# Substitutions in a nanobody against a recombinase catalytic domain

An isoleucine sits near the end of a helix on this target, a greasy side chain with acidic neighbours on either side. It belongs to a resolvase/invertase-type recombinase catalytic domain-containing protein from Bacillota, and the binder facing it was a nanobody (VHH). All structures and binding effects here are model predictions, so experiments might show something different.

Target sequence: METSKVFIYCRVLSEEARSLLEYQEDVLREYADILDIEVFAVAREIGSGKHFGSRGMEKLIYYVVNEKVNLIFVYDKTRICIYDELFAEFKMLCDKHDVLIVTMDELKLLYDKNLFLGHDE

Starting nanobody: QVQLQESGGGLVQPGGSLRLSCAASGFAVSSKNMYWVRQAPEKGLEWVSHIRSKSGTIYYKDSVKGRFTVSRDNAKNTLYLQMNSLKPEDAAQYYCAKVELLLTGELIVKFSRGQGTQVTVSS

Folding the sequences together gives this model.
Amino acid sequence: METSKVFIYCRVLSEEARSLLEYQEDVLREYADILDIEVFAVAREIGSGKHFGSRGMEKLIYYVVNEKVNLIFVYDKTRICIYDELFAEFKMLCDKHDVLIVTMDELKLLYDKNLFLGHDE
Amino acid sequence: QVQLQESGGGLVQPGGSLRLSCAASGFAVSSKNMYWVRQAPEKGLEWVSHIRSKSGTIYYKDSVKGRFTVSRDNAKNTLYLQMNSLKPEDAAQYYCAKVELLLTGELIVKFSRGQGTQVTVSS
Repeated sequence: METSKVFIYCRVLSEEARSLLEYQEDVLREYADILDIEVFAVAREIGSGKHFGSRGMEKLIYYVVNEKVNLIFVYDKTRICIYDELFAEFKMLCDKHDVLIVTMDELKLLYDKNLFLGHDE
Repeated sequence: QVQLQESGGGLVQPGGSLRLSCAASGFAVSSKNMYWVRQAPEKGLEWVSHIRSKSGTIYYKDSVKGRFTVSRDNAKNTLYLQMNSLKPEDAAQYYCAKVELLLTGELIVKFSRGQGTQVTVSS
């Protein structure tokens, strides 16, 4: 795939944290725009992060398996799953399909290392 | 092959003007976010300005805002930086750039740029 396409996945625990859900998407979209990466799909959901049976996660897995995207942006890896062992299984699936999982902190490091954020600082 | 070639630099007195050009080949300048960056001797790269491809919105470093203007000519596939009211602190090698991404088991961000063009402002 010569054009980078990203799936943005956002999850929070409860309705009370909905503003953090919007924040996750907004920040991740900004990085995609700065890096000239097409946002191909987005999923936003409220859930515990304990399993992969949610609608948003099933959509994400479908996009990975069918190689519709080559990047996943998340705020951090626990958005995918709070259990390290299940996250590792998801990562192995992504690796099989040449999909990279990139966190907000990794995006920040890449941007800071190569470009200033467009402000005098 | 993506190539960028900067030109239009030179020697100017404080308060003077220069227009830099960035001729692109291998891609359309209208399809990518384009950046102007500069590097003074023994200093790191400094972001000056960029234009977002989709919206056409242009962002400037605060210290150049109101003095520098970015534009593009899509028919000539060329990006421009009009620099007015030049100051000694603007003296630098100027580059235009675009983002390249490499997916090799990790995400690597690389800025493709040309050889640059020198802007010198007499003190």

Residues are numbered sequentially along each chain, without an antibody numbering scheme. At the start, the binder's CDR1 and CDR2 loops met the target around that isoleucine, I34, and the aspartates D33 and D36. CDR3 lay across a largely hydrophobic surface that included target L35, I37, L71, L110 and L115. Each variant was made from the running best and compared with it.

## Y35->V

The Y35->V variant's affinity for the target was estimated to be lower than that of the starting design. In CDR1, the tyrosine had hydrogen-bonded to the backbone of target I34 and rested against target L115. With valine, the binder could not be placed reliably. A side chain this short probably could not span the same gap, and the starting design remained the running best.

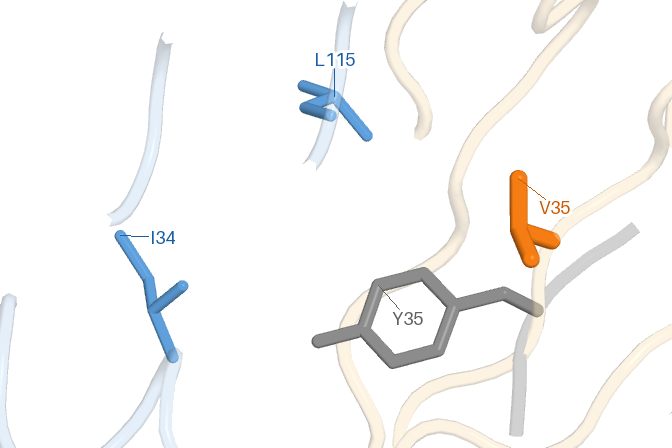
Y35->V beside target I34 and L115, with the old side chain in gray, the new one in orange and target residues in blue. Throughout, dashed lines are the polar contacts of just the one model drawn; some don't hold up in repeat predictions, and the text doesn't count them.

## N33->M

In this model, N33->M appeared to leave the binder worse at binding the target. The CDR1 asparagine had hydrogen-bonded to the backbone of target D33 and I34, and lay against target D36 with a backbone hydrogen bond there too. The variant gave no trustworthy arrangement and was dropped. Methionine lacks asparagine's amide, so lost hydrogen bonding is a plausible cause.

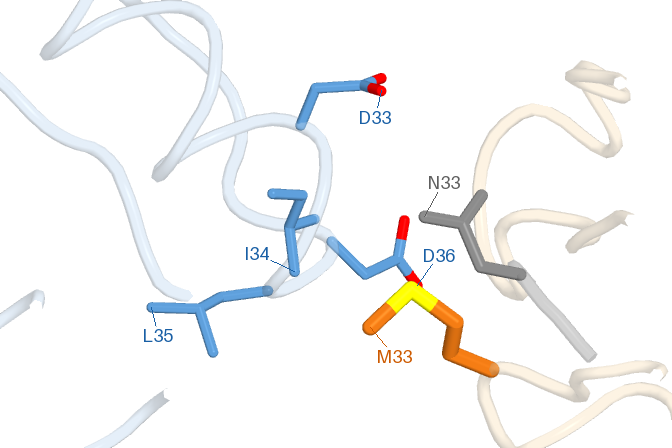
N33->M with target D33, I34, L35 and D36.

## A28->T and K32->R

The binder was modified through A28->T and K32->R, and its predicted affinity rose. Both positions are in CDR1. Position 28 made no lasting contact with either side chain, while at position 32 a lysine that had only grazed target D36 gave way to an arginine that settled against it.

Arginine's broad, positively charged tip suits an acidic neighbour, but neither substitution was tested alone, so the credit cannot be divided. Both were carried forward.

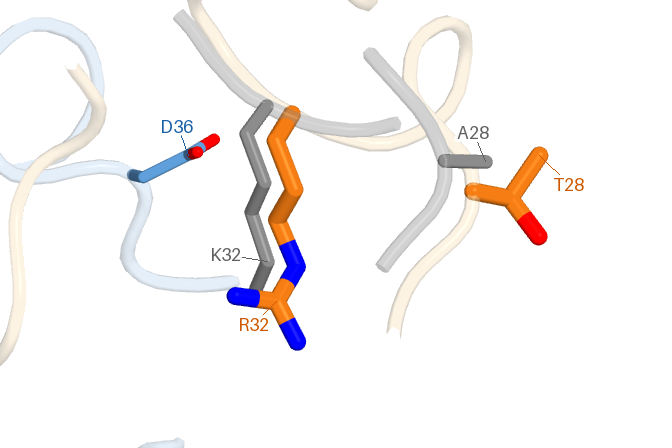
K32->R and A28->T, shown with target D36.

## R32->Y

The R32->Y variant's affinity was estimated to be far lower than that of the running best. The arginine had leaned on target D36, and with tyrosine no dependable complex emerged. A rigid, neutral ring may be a poor substitute for a flexible cation beside an aspartate. The binder kept R32.

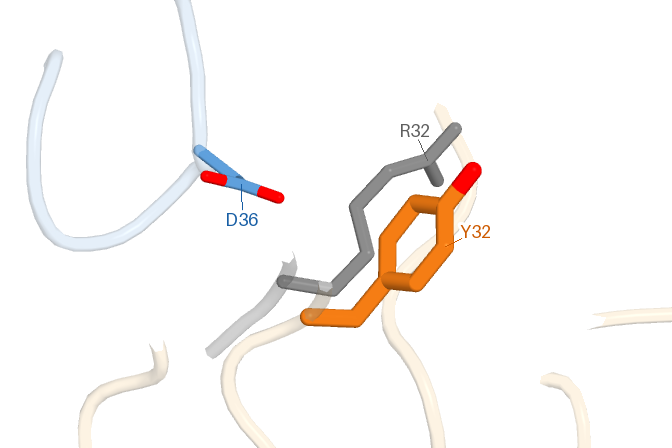
R32->Y next to target D36.

## L107->M

In this model, L107->M left the binder neither clearly better nor worse at binding. The CDR3 leucine had touched target V102 and L110, and methionine kept those contacts while also reaching target L71. This hydrophobic patch seemed to accept either side chain, with no evident reward for the extra reach. Leucine stayed.

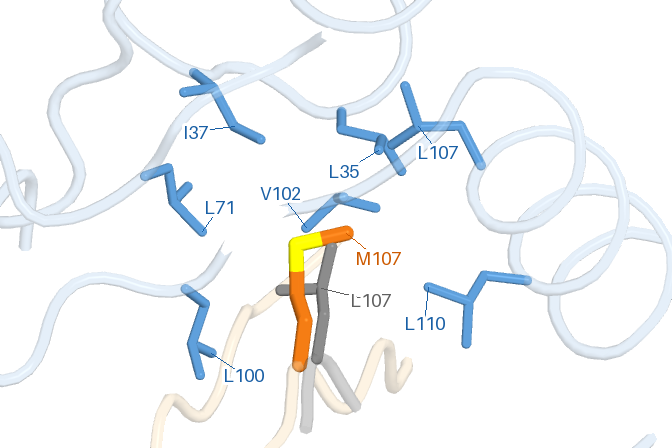
Binder L107->M among target residues including L71, L100, V102 and L110.

## Y35->W

With Y35->W, the binder's predicted affinity rose. Tryptophan gave up the tyrosine's hydrogen bond to the backbone of target I34 and pressed against that residue instead. Binder R52, in CDR2, also gained contact with I34.

Read alongside the valine result, this suggests that a broad aromatic surface mattered more here than the tyrosine's hydroxyl. W35 joined the running best.

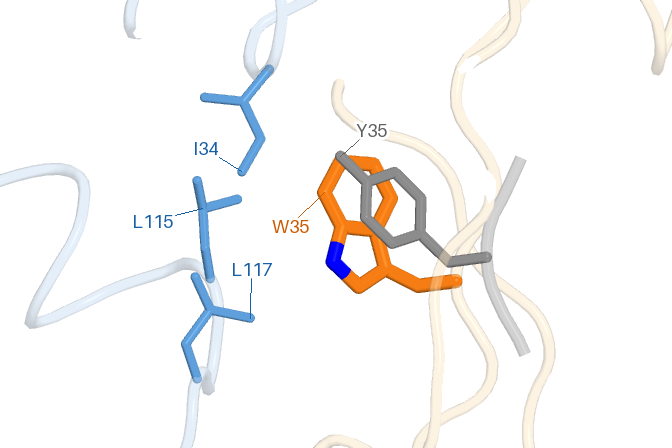
Y35->W with target I34, L115 and L117.

## F111->R

The F111->R variant's affinity was estimated to be lower than that of the running best. The CDR3 phenylalanine had nestled against target L115 and F116. Arginine still met F116 and added a hydrogen bond to the backbone of target N114, but lost L115. The new bond probably did not repay the cost of putting a charge among nonpolar side chains, and the substitution was set aside.

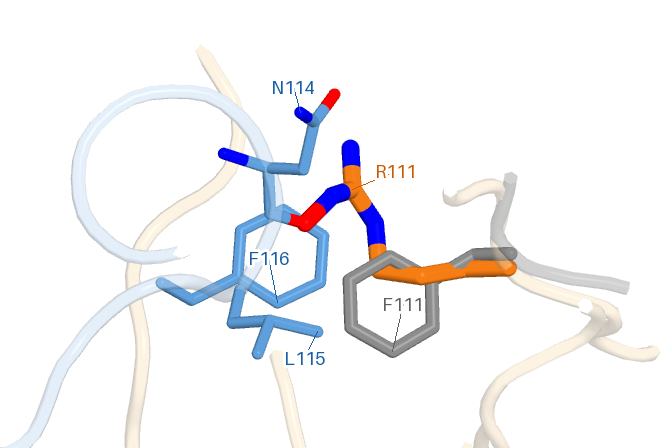
F111->R with target N114, L115 and F116.

## R32->L and E106->R

In this model, R32->L with E106->R appeared to leave the binder much worse at binding. Beforehand, binder R32 had rested on target D36, while E106 in CDR3 only brushed target L100. The variant's position on the target was too uncertain to read new contacts from.

Losing the positive charge beside D36 would fit the earlier tyrosine result, but the charge reversal at binder position 106 could also have contributed. Neither substitution was kept.

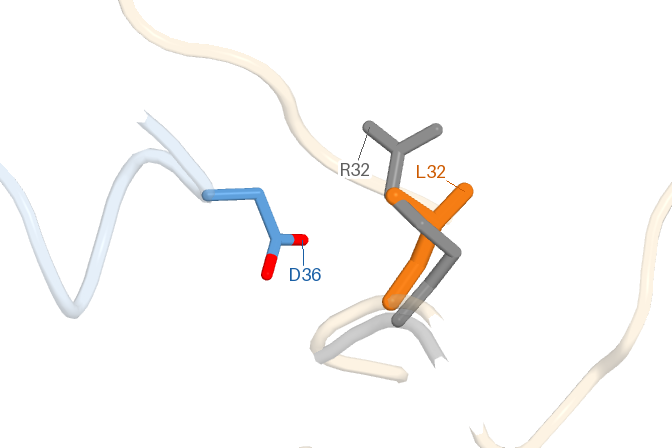
R32->L near target D36, with the variant laid onto the earlier design's pose.

## N33->R and W35->V

The binder was altered through N33->R and W35->V, and its predicted affinity fell sharply. These CDR1 substitutions removed both the asparagine bonded to the backbone of target D33 and I34 and the tryptophan covering I34. No reliable binding geometry remained. Either loss could have hurt, and their shares could not be separated. The running best was unchanged.

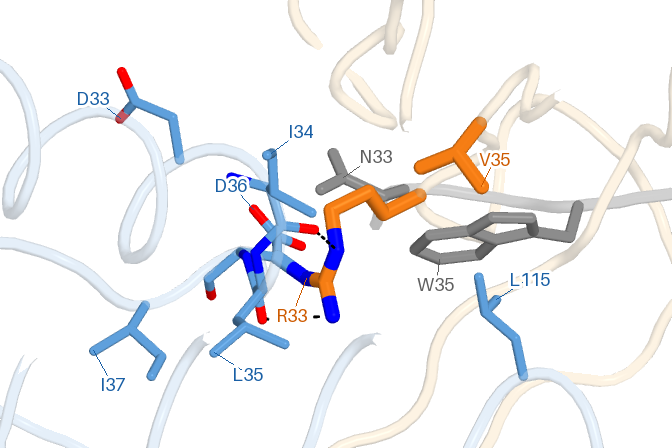
N33->R and W35->V with target D33 through I37 and L115.

## K54->N

The K54->N variant's affinity was estimated to be below that of the running best. In CDR2, the lysine had made only glancing contact with target D33, whereas asparagine formed a hydrogen bond to it. The contacts alone do not explain the decline. One possibility is that lysine's charge was useful at a distance from this acidic patch. K54 was retained.

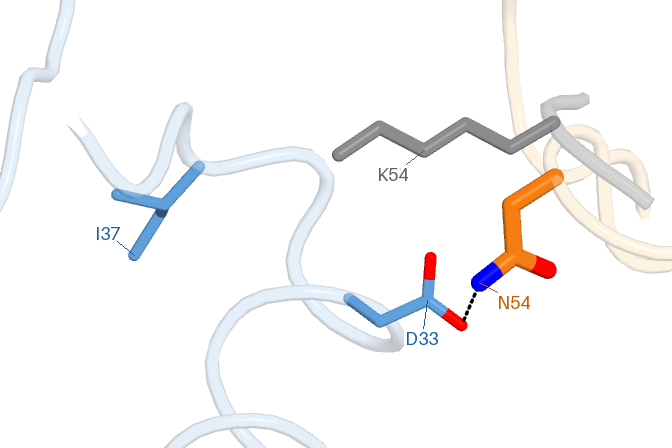
K54->N with target D33 and I37.

## R52->S

In this model, R52->S appeared to weaken binding. The CDR2 arginine had formed salt bridges with target E30 and D33 and lain along target I34, while serine made no persistent contact. It was presumably too short to reach the helix, and it had no charge to offer those acids. The arginine stayed.

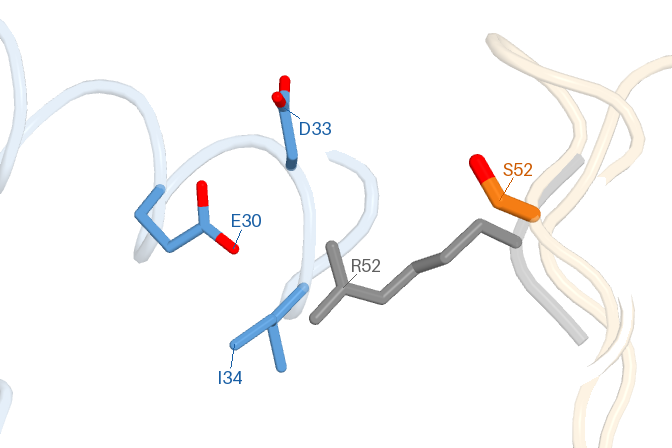
R52->S facing target E30, D33 and I34.

## N33->K

With N33->K, the binder's predicted affinity fell steeply. Lysine made a salt bridge with target D33 and preserved the contacts with target D36, but the hydrogen bonds to the backbone of target D33 and I34 disappeared. Nearby, binder R52 lost its hold on target E30 and I34.

A positive charge looks attractive beside so many acids, yet here it seemed to disrupt a more valuable arrangement. The variant was discarded.

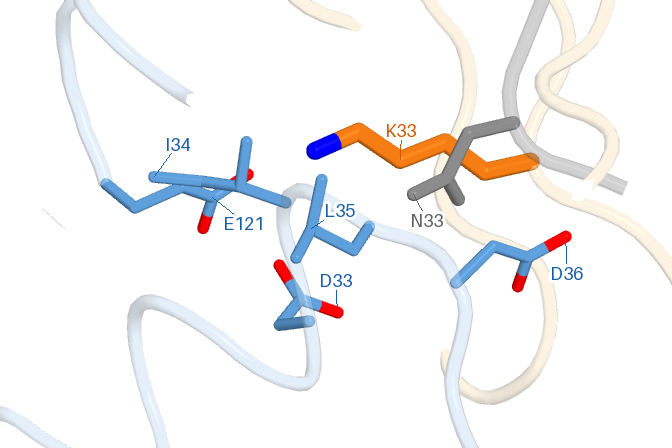
N33->K with target D33, I34, L35, D36 and E121.

## R52->K and L103->F

The affinity of the variant carrying R52->K and L103->F was estimated to be far lower than that of the running best. Lysine kept the salt bridge to target D33 but lost target E30 and I34. In CDR3, phenylalanine stayed against target L71 and L100 while exchanging target N70 for S4.

The reduced contact at binder position 52 echoed the serine variant, although the larger ring at 103 may also have fitted poorly. Neither substitution could be blamed alone, and neither went forward.

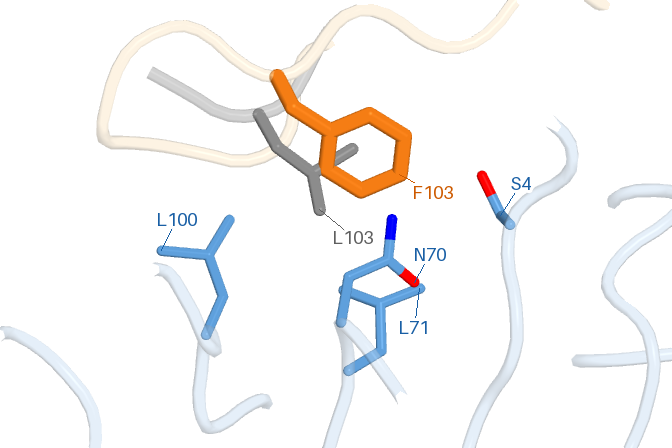
L103->F with target S4, N70, L71 and L100.

## F111->L

In this model, F111->L appeared to leave the binder better at binding the target. The CDR3 leucine held on to target L115 and touched target L117 in place of F116. The binder's framework joined in: L45 met target L117, and W47 formed a backbone-to-backbone hydrogen bond with it. Binder V99 also gained contact with target L35.

A smaller side chain that was still hydrophobic may have let the target's C-terminal loop settle against the framework. L111 was carried forward.

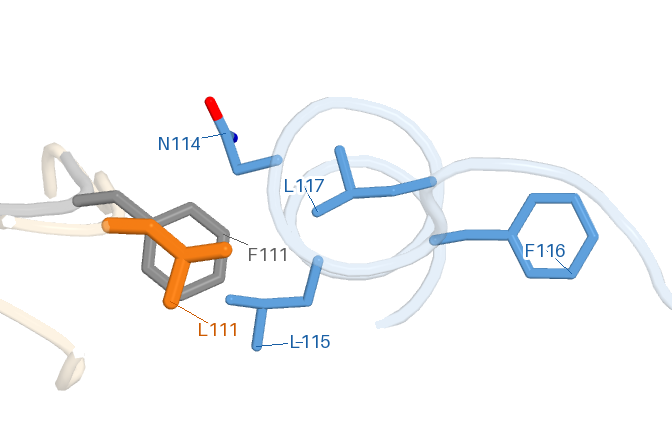
F111->L with target N114, L115, F116 and L117.

## L103->I

The binder was modified through L103->I, and its predicted affinity held roughly steady. Isoleucine kept this CDR3 position against target L71 and L100 but no longer touched target N70. That suggests the hydrophobic contacts mattered more than the one with N70. The running best kept its leucine.

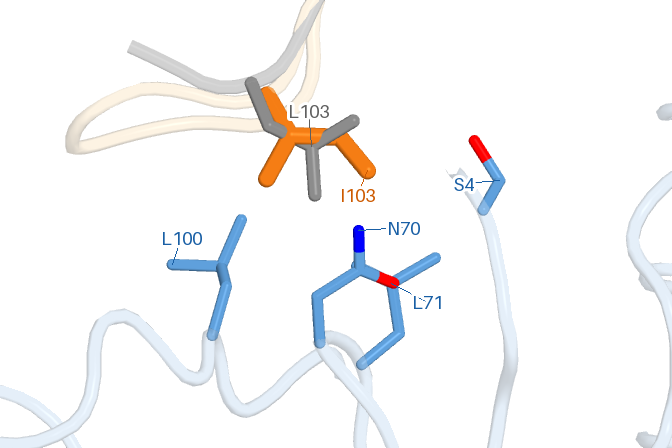
L103->I with target S4, N70, L71 and L100.

## The overall best design

The best design combined A28->T, K32->R, Y35->W and F111->L. It was predicted to bind far better than the start, and its interface was modelled with confidence.

Final nanobody: QVQLQESGGGLVQPGGSLRLSCAASGFTVSSRNMWWVRQAPEKGLEWVSHIRSKSGTIYYKDSVKGRFTVSRDNAKNTLYLQMNSLKPEDAAQYYCAKVELLLTGELIVKLSRGQGTQVTVSS

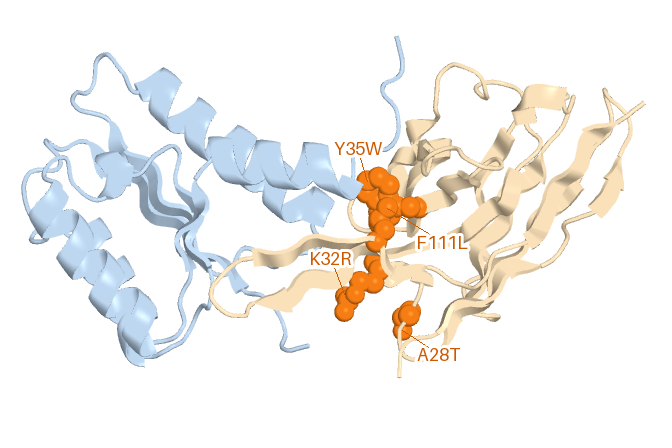
The whole final complex, with the target in pale blue, the binder in pale orange and side chains that differ from the start as orange spheres.

## What this target wants from a binder

Around the target's acidic patch, the predictions favor precisely placed polar side chains. Binder N33 supplies a compact amide for the target's backbone, R52 bridges target E30 and D33, and R32 lies against target D36. Lysine is preferred to asparagine at binder position 54. Beside them, binder position 35 favors a large aromatic against target I34, with tryptophan the best of those tried.

Across the hydrophobic surface, the predictions favor aliphatic side chains in CDR3. Binder V99, L101 and V109 sit in the modelled interface but were never varied. Position 103 accepts leucine or isoleucine, and 107 accepts leucine or methionine. Leucine is favored at 111, where it meets target L115 and L117 while framework V37, L45 and W47 gather around L117. Framework K61, also unvaried, adds a salt bridge to target D120.

The predictions argue against a long side chain at binder position 33, a small one at 35 or 52, tyrosine at 32 and arginine at 111. They also caution against judging a substitution by a new hydrogen bond or salt bridge without asking what the old side chain had provided.